# Substitutions in a minibinder against a rice ACT domain-containing protein

The target was an ACT domain-containing protein from Oryza, possibly a single domain of it.

Target sequence: MAPVTEDEAAAAAERIFERLAESGGLLQQHDHQLQRQLRLHFRRMPARYLVDMCGGKAEEVLIHLQLLADCADPANRPVVHARFLLTIPSSSSSSIVRVHVHEIVFVCLDKPKLLSQLSALVSEVGLNIREAHVYSTLDAFSLSVFLVDGWNKEEAGGLLKAIKEKVIVWLADQMLRATD

Starting binder sequence: MSEWTATVEPDPDLGTYYLRFERPDGSVRRLFKEPIDPELGRTTISIEPEDPNSPAGLNDYIEEFLDEYAELFDR

Predicted starting complex, target first:
């Protein structure tokens, strides 16, 4: 698979920037810097990421850009983020049951087995995984995105705390398994 | 016996393929794989429902799937 071209990254960055301009008051001075940051962001990402984000996920891209920047400092790794997305009706019930959908994002150095390890971590919180995406960057980071339901509140702070507690255990297990 | 079937389908957005998994209840999951550095086993992988409103989860599926299709995922 060939890497994303400069033109493809620039086009994705323009689409995201235009979406942000439609939804917010960007300062003209910050517009120039943000445009450059977006171009560099898409240049490091796999082609699947561009496909997934170009449908108007501008807020998501901003979050990812910041989380990857935070993860550049080894002291911050792994970086974890959680947010409430929306409430949807459950289609599998004979009565309408509403479920809250949250997004959980992990950023760390890329390594084997992340999908299985992080999905197990998320499952230990008691969450149902609707989607799972592990994006490997060209500069050897991993951006892992999980769409989940089963957290019964529209808040994300308690969810993030629960996830971070599991991350501590996961890191300890990683140290033990690294000697294998 | 596994409770789903797998087929290889062309990716409409990229010049590659994805795995399409269908269970007897008609729920469908799509798995996309993109090697980034094959020598180091670095691979982008996505699993998503065909219907974005599907309530069926991936939790046990990922564990069971890795046992059966490990070479496809190296993750």
């Amino acid at each position: 698979m060939a890497p994303v071209t400069e033109d493809e990254a620039a086009a994705a960055a323009e689409r995201i920037f235009e979406r942000l301009a439609e939804s917010g008051g960007l300062l003209q001075q910050h517009d120039h810097q943000l445009q450059r940051q977006l171009r560099l962001h898409f240049r490091r990402m796999p082609a699947r990421y561009l496909v997934d984000m170009c449908g108007g996920k501008a807020e998501e891209v901003l979050i990812h850009l910041q989380l990857l920047a935070d993860c550049a400092d080894p002291a911050n790794r792994p970086v974890v983020h959680a947010r409430f997305l929306l409430t949807i009706p459950s289609s599998s019930s004979s009565s309408i049951v509403r479920v809250h959908v949250h997004e959980i994002v992990f950023v760390c150095l890329d390594k084997p087995k992340l999908l299985s390890q992080l999905s197990a971590l998320v499952s230990e919180v008691g969450l149902n995984i609707r989607e799972a995406h592990v994006y490997s960057t060209l500069d050897a980071f991993s951006l892992s995105v999980f769409l989940v339901d089963g957290w019964n509140k529209e808040e994300a702070g308690g969810l993030l705390k629960a996830i971070k507690e599991k991350v501590i255990v996961w890191l300890a297990d990683q140290m033990l398994r690294a000697t294998d | 016996m596994s409770e789903w079937t797998a087929t290889v389908e062309p990716d409409p957005d990229l010049g590659t393929y994805y795995l399409r998994f269908e269970r007897p209840d008609g729920s469908v999951r799509r798995l996309f794989k993109e090697p980034i550095d094959p020598e180091l086993g670095r691979t982008t992988i996505s699993i998503e429902p065909e219907d974005p409103n599907s309530p069926a989860g991936l939790n046990d599926y990922i564990e069971e799937f890795l046992d059966e299709y490990a070479e496809l995922f190296d993750r």

Nothing here was measured in an experiment: all structures and binding effects were computed predictions.

## 1. Binder positions 44 and 55

The first variant had valine in place of Thr44 and leucine in place of Pro55. Thr44 had rested on target Pro46 and Tyr135 and hydrogen-bonded to the Ser136 backbone, while Pro55 had only grazed the target. The predicted verdict was destabilizing for binding.

Val44 kept the packing, and Leu55 reached target Ser90 and Val99. Valine lacks threonine's hydroxyl, so the lost hydrogen bond may have mattered, though neither substitution was isolated.

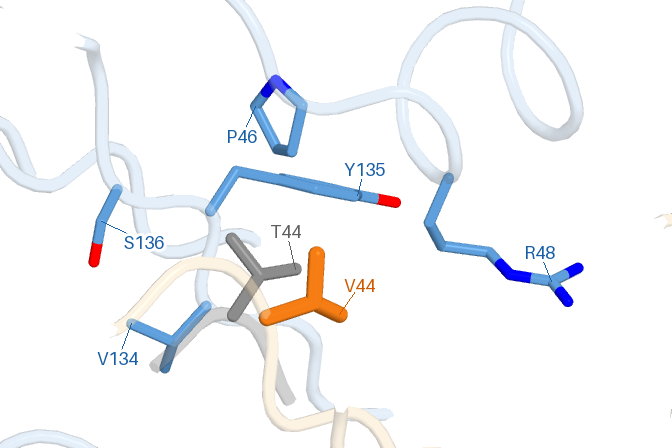
Valine in place of Thr44 near target Pro46, Tyr135 and Ser136, with the old side chain gray, the new one orange and target residues blue. These views use one predicted model apiece and draw its polar contacts as dashes; the description keeps to bonds found in a majority of the models.

## 2. Binder positions 43 and 53

Next came leucine in place of Thr43, whose backbone had bonded to target Ser136, and aspartate in place of Asn53, which had brushed target Arg130. According to the prediction, the pair made the binder far worse at holding the target.

No reliable pose emerged, so contacts could not explain the loss.

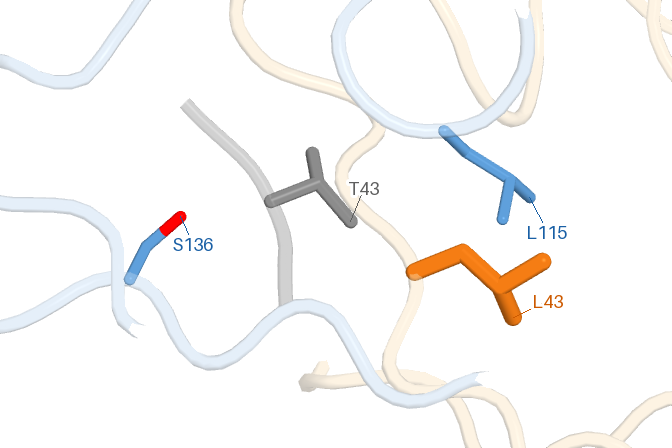
Leucine in place of Thr43, overlaid on the earlier pose, with target Leu115 and Ser136.

## 3. Binder position 75

This variant had lysine in place of Arg75, which had formed a salt bridge with target Asp110. Following the substitution, the binder was expected to bind about as tightly as the starting design, which was retained.

Lys75 made no lasting contact, suggesting that this terminal salt bridge was dispensable.

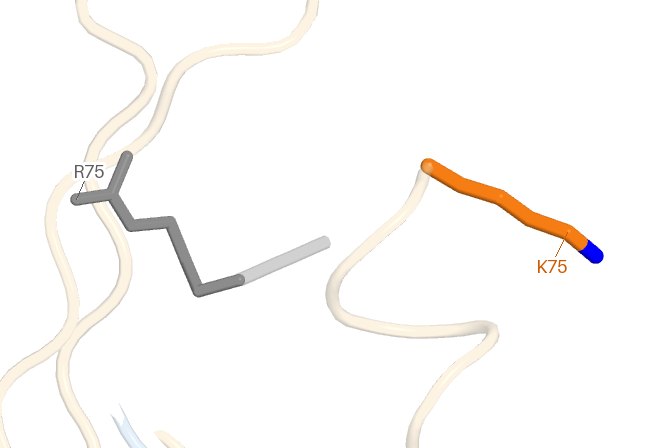
Lysine in place of Arg75, with the old binder overlaid on the new pose.

## 4. Binder position 36

Arginine was put in place of Ile36, a strand residue lying against target Pro46, Ser136 and Leu138. The computed outcome for binding was a decline.

Arg36 formed a salt bridge with target Asp110, but binder Arg42 lost its bond to the target Thr137 backbone. The new charge pair apparently did not repay that loss and the missing nonpolar packing.

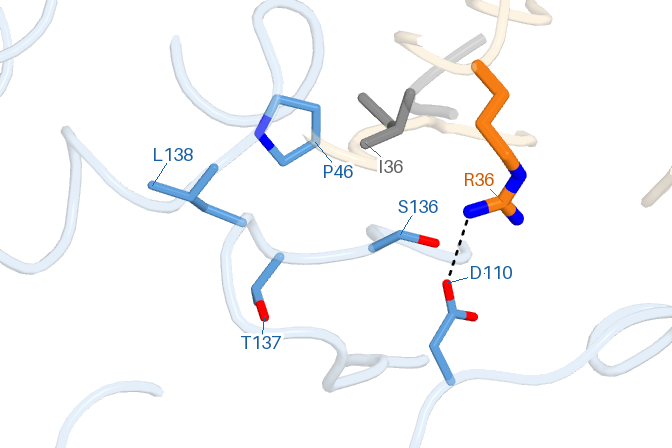
Arginine in place of Ile36, with target Pro46, Asp110, Ser136 and Leu138.

## 5. Binder positions 36 and 45

Tryptophan in place of Ile36 came with phenylalanine in place of Ile45, which had touched target Leu115 and paired backbones with Val134. Upon these substitutions, the complex was predicted to form far less readily.

Trp36 left the patch around target Pro46 and merely brushed Met1. Phe45 kept the backbone pairing but lost target Leu115. Either aromatic ring may have been too bulky to fit.

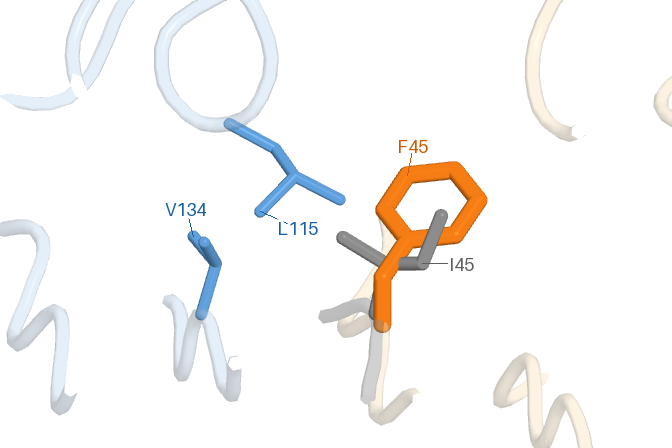
Phenylalanine in place of Ile45, with target Leu115 and Val134.

## 6. Binder positions 35 and 43

This variant had isoleucine in place of Pro35, which had grazed target Met1, and serine in place of Thr43, whose backbone had bonded to target Ser136. The predicted verdict was stabilizing for binding, and it became the best design so far.

Ile35 made no lasting contact and Ser43 only faint ones, so contacts did not explain the gain. Removing a proline may have steadied the strand, but neither substitution could be credited alone.

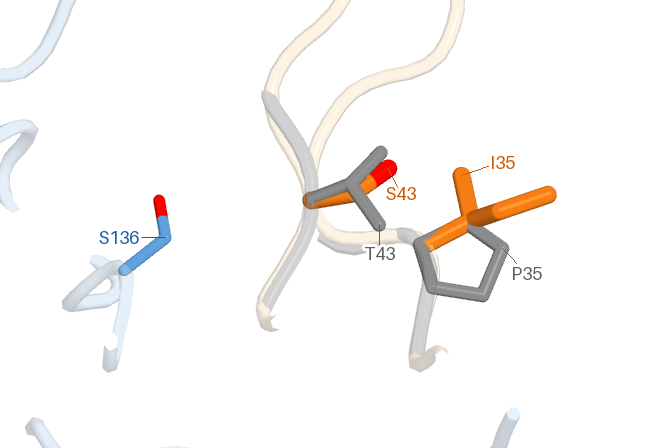
Serine in place of Thr43 and isoleucine in place of Pro35, with target Ser136.

## 7. Binder positions 42 and 57

Histidine in place of Arg42 accompanied leucine in place of Gly57. Arg42 had formed a salt bridge with target Asp110 and hydrogen bonds with Ser136 and Thr137, while Gly57 had skimmed target Asn128 and Ile129. According to the prediction, the binder became far worse at holding the target.

Both new residues made only glancing contact, and binder Leu58 lost its backbone bond to target Ile129. Histidine, shorter and mostly uncharged, probably could not sustain arginine's network, although Leu57 may have contributed.

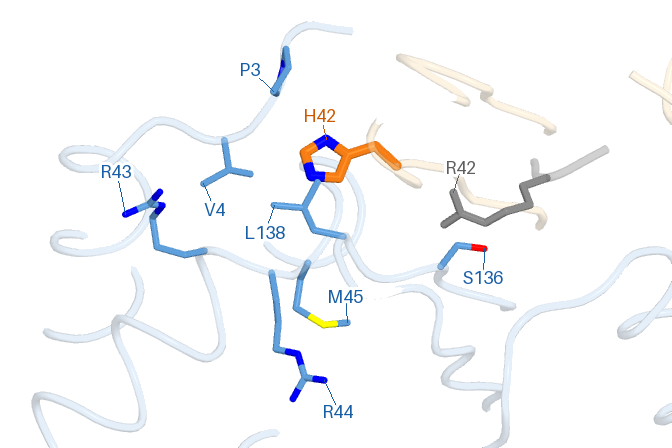
Histidine in place of Arg42, with the old binder overlaid on the new pose near target Arg43, Ser136 and Leu138.

## 8. Binder positions 48 and 58

Here leucine stood in place of Glu48, which had sat near the like charges of target Asp52 and Glu131. Glycine stood in place of Leu58, which had contacted target Ile129 and Glu131. Following both substitutions, the binder was expected to bind about as tightly as the best design so far, and neither was kept.

Leu48 lay against target Glu131 and His133, while Gly58 lost leucine's packing and backbone bond. Relief of charge repulsion may have offset those losses.

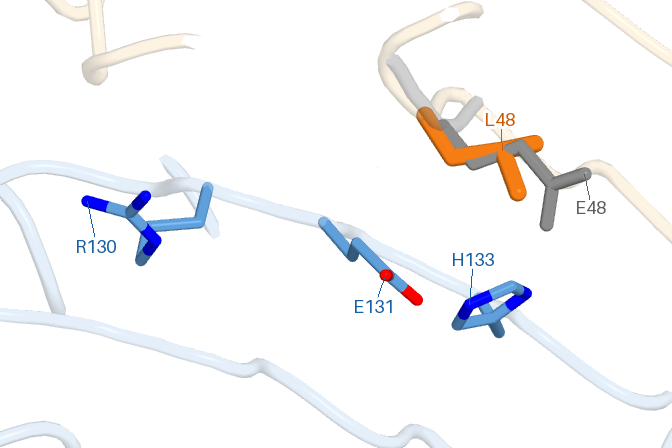
Leucine in place of Glu48, with target Arg130, Glu131 and His133.

## 9. Binder positions 43 and 74

Threonine was put in place of Ser43, which had grazed target Val134 and Ser136, and methionine in place of Asp74, which had no consistent partner. The computed outcome for binding was essentially no change, and neither was carried forward.

Thr43 remained marginal and Met74 found no partner, consistent with that result.

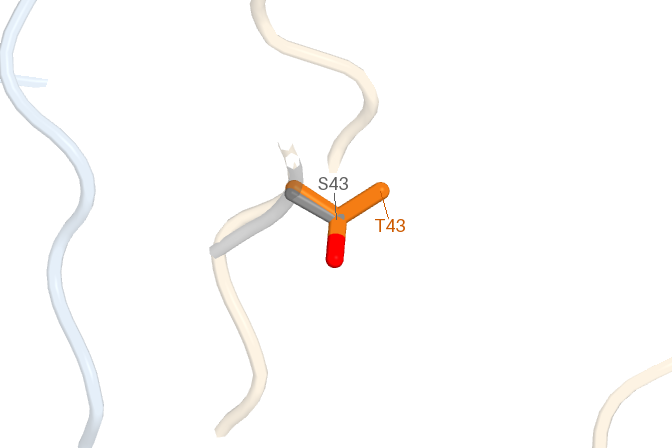
Threonine in place of Ser43, with no target residue near enough to draw.

## 10. Binder position 27

This variant had valine in place of Ser27, a strand residue without lasting target contact. Upon this substitution, the complex was predicted to form far less readily.

Val27 found no partner either, but binder Asp11, Asp13 and Leu14 lost contacts with target Arg48, Val51 and Ala47, respectively. The effect was probably indirect, perhaps through a shift in the binder's sheet.

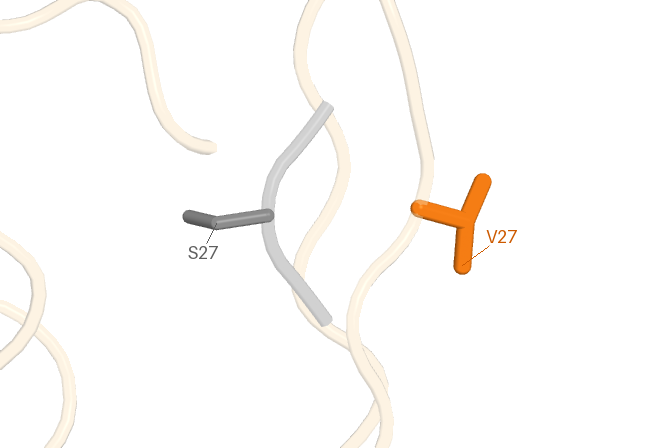
Valine in place of Ser27, with the old binder overlaid on the new pose.

## 11. Binder position 34

Aspartate went in place of Glu34, which had touched target Met1, Pro46 and Ala47 and hydrogen-bonded to the backbones of Ala47 and Arg48. The predicted verdict was strongly destabilizing for binding.

Asp34 retained only target Met1, and binder Arg42 also lost hydrogen bonds. Aspartate has the same charge but is one carbon shorter, so reach was probably decisive.

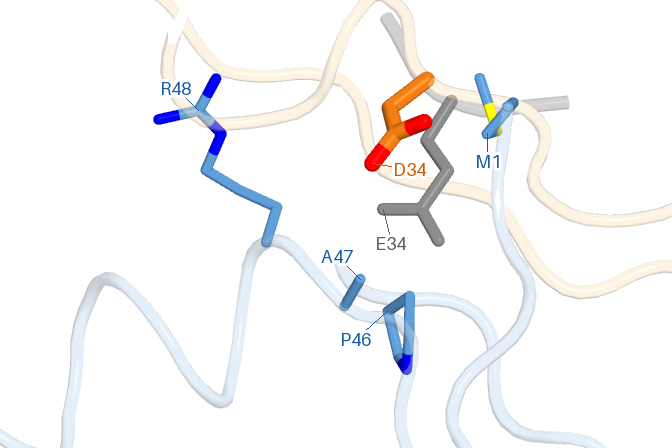
Aspartate in place of Glu34, with target Met1, Pro46, Ala47 and Arg48.

## 12. Binder positions 32 and 36

Glutamine in place of Phe32, which had leaned on target Arg48, came with leucine in place of Ile36, which had touched target Ser136. According to the prediction, the pair made the binder much worse at holding the target.

Gln32 hydrogen-bonded to target Arg48, which switched its salt bridge from binder Asp11 to Glu48. Leu36 contacted target Pro46 and Ser136. The aromatic ring may have helped position the arginine, though the two effects were not separated.

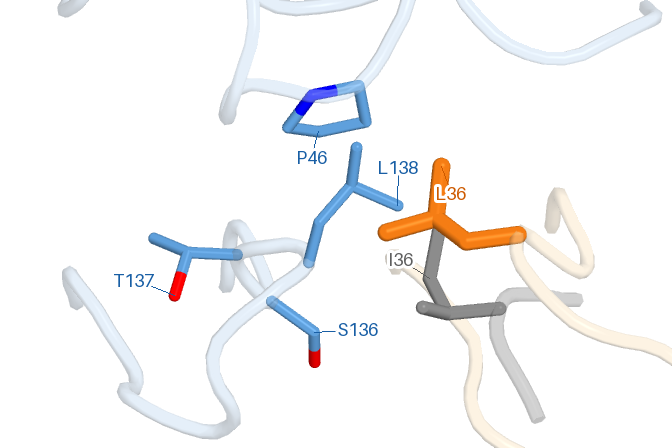
Leucine in place of Ile36, with target Pro46, Ser136 and Leu138.

## 13. Binder positions 49 and 75

This variant had isoleucine in place of Pro49, which had rested on target Glu131, and lysine in place of Arg75, by then only skimming target Pro112 and Lys113. Following these substitutions, the binder was expected to bind less tightly.

Ile49 contacted target Arg130 instead, and Lys75 had no stable partner. Because lysine alone had earlier been neutral, losing the rigid proline was the likelier cause.

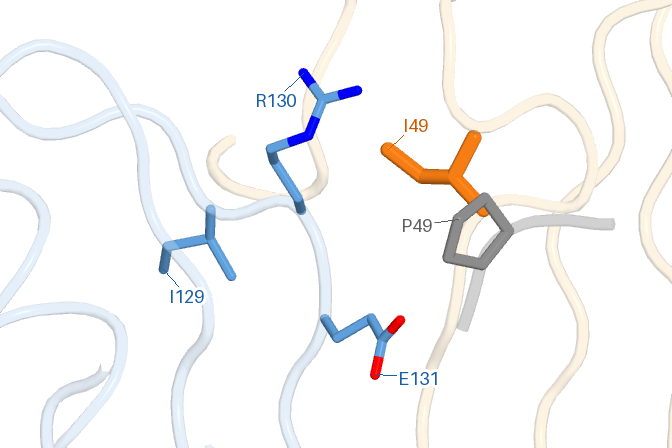
Isoleucine in place of Pro49, with target Ile129, Arg130 and Glu131.

## 14. Binder position 57

Tryptophan was put in place of Gly57, a loop residue that had brushed target Asn128 and Ile129. The computed outcome for binding was an improvement, making this the best design so far.

Trp57 itself hardly touched the target. However, binder Arg29 and Pro52 gained hydrogen bonds to target Arg130, and binder Ala56 settled against target Asn128. The loop may have rearranged favorably, even though binder Leu58 lost its backbone bond to target Ile129.

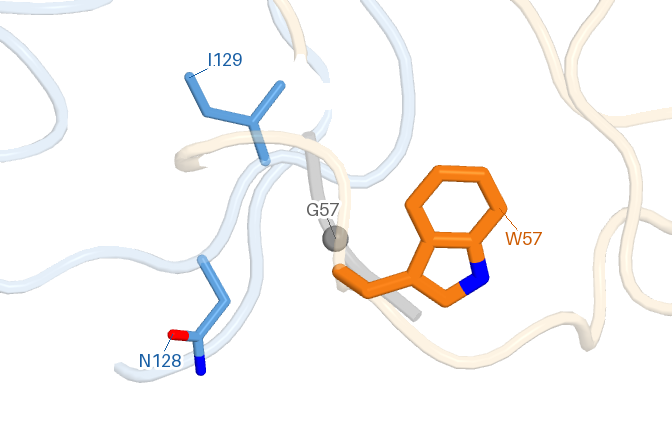
Tryptophan in place of Gly57, with target Asn128 and Ile129.

## 15. Binder position 43

Threonine in place of Ser43, still a faint neighbor of target Val134 and Ser136, was now tried alone. Upon this substitution, the complex was predicted to form far less readily.

There was no dependable pose to explain why. The same substitution had been tolerated alongside Met74 before Trp57 arrived, so its effect apparently depended on context.

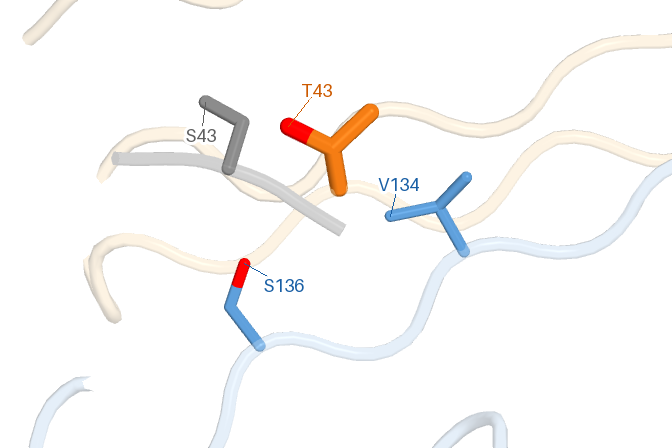
Threonine in place of Ser43, with target Val134 and Ser136.

## 16. Binder positions 34 and 49

Aspartate in place of Glu34, which had bonded to target Ala47 and Arg48, accompanied arginine in place of Pro49, which had touched target Glu131. The predicted verdict was strongly destabilizing for binding.

The pose was too uncertain to interpret. Asp34 alone had already been costly, so arginine's contribution remained unknown.

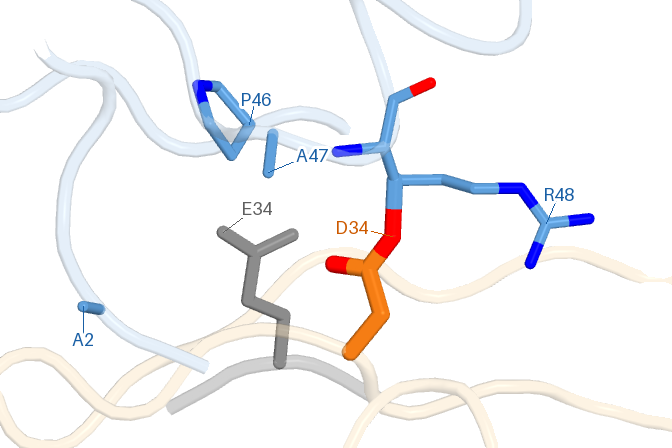
Aspartate in place of Glu34, with target Ala2, Pro46, Ala47 and Arg48.

## The final design and what the predictions favored

Variant 14 was the overall best. It carried Ile35, Ser43 and Trp57 and was predicted to bind far better than the starting design.

Final binder sequence: MSEWTATVEPDPDLGTYYLRFERPDGSVRRLFKEIIDPELGRSTISIEPEDPNSPAWLNDYIEEFLDEYAELFDR

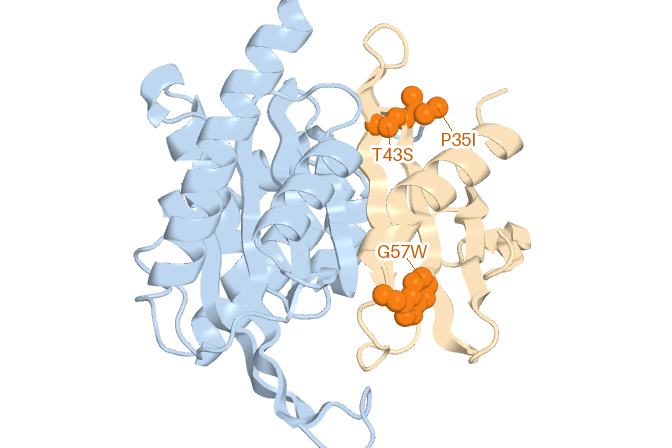
The whole final complex, with the target pale blue, the binder pale orange and the substituted side chains as orange spheres.

The predictions favored a binder strand pairing through Ile45 and Ile47 with the backbones of target Val134 and Ala132. Beside it, a helix laid Ile62 and Leu66 on target Leu115 and offered hydrogen bonds from Asn59. Around target Ala47 and Arg48, they favored a long acidic side chain at binder position 34 and retention of the Asp11 salt bridge.

Paired substitutions gave less certain support to an aromatic ring at binder position 32, arginine at 42 facing target Asp110, a hydroxyl at 44 and proline at 49. Isoleucine suited 36 and 45, while Ile35 with Ser43, and then Trp57, seemed to help indirectly.

The predictions argued against shortening Glu34, putting arginine at 36 or aromatic rings at both 36 and 45, placing valine at 27, and restoring threonine at 43 in the final design.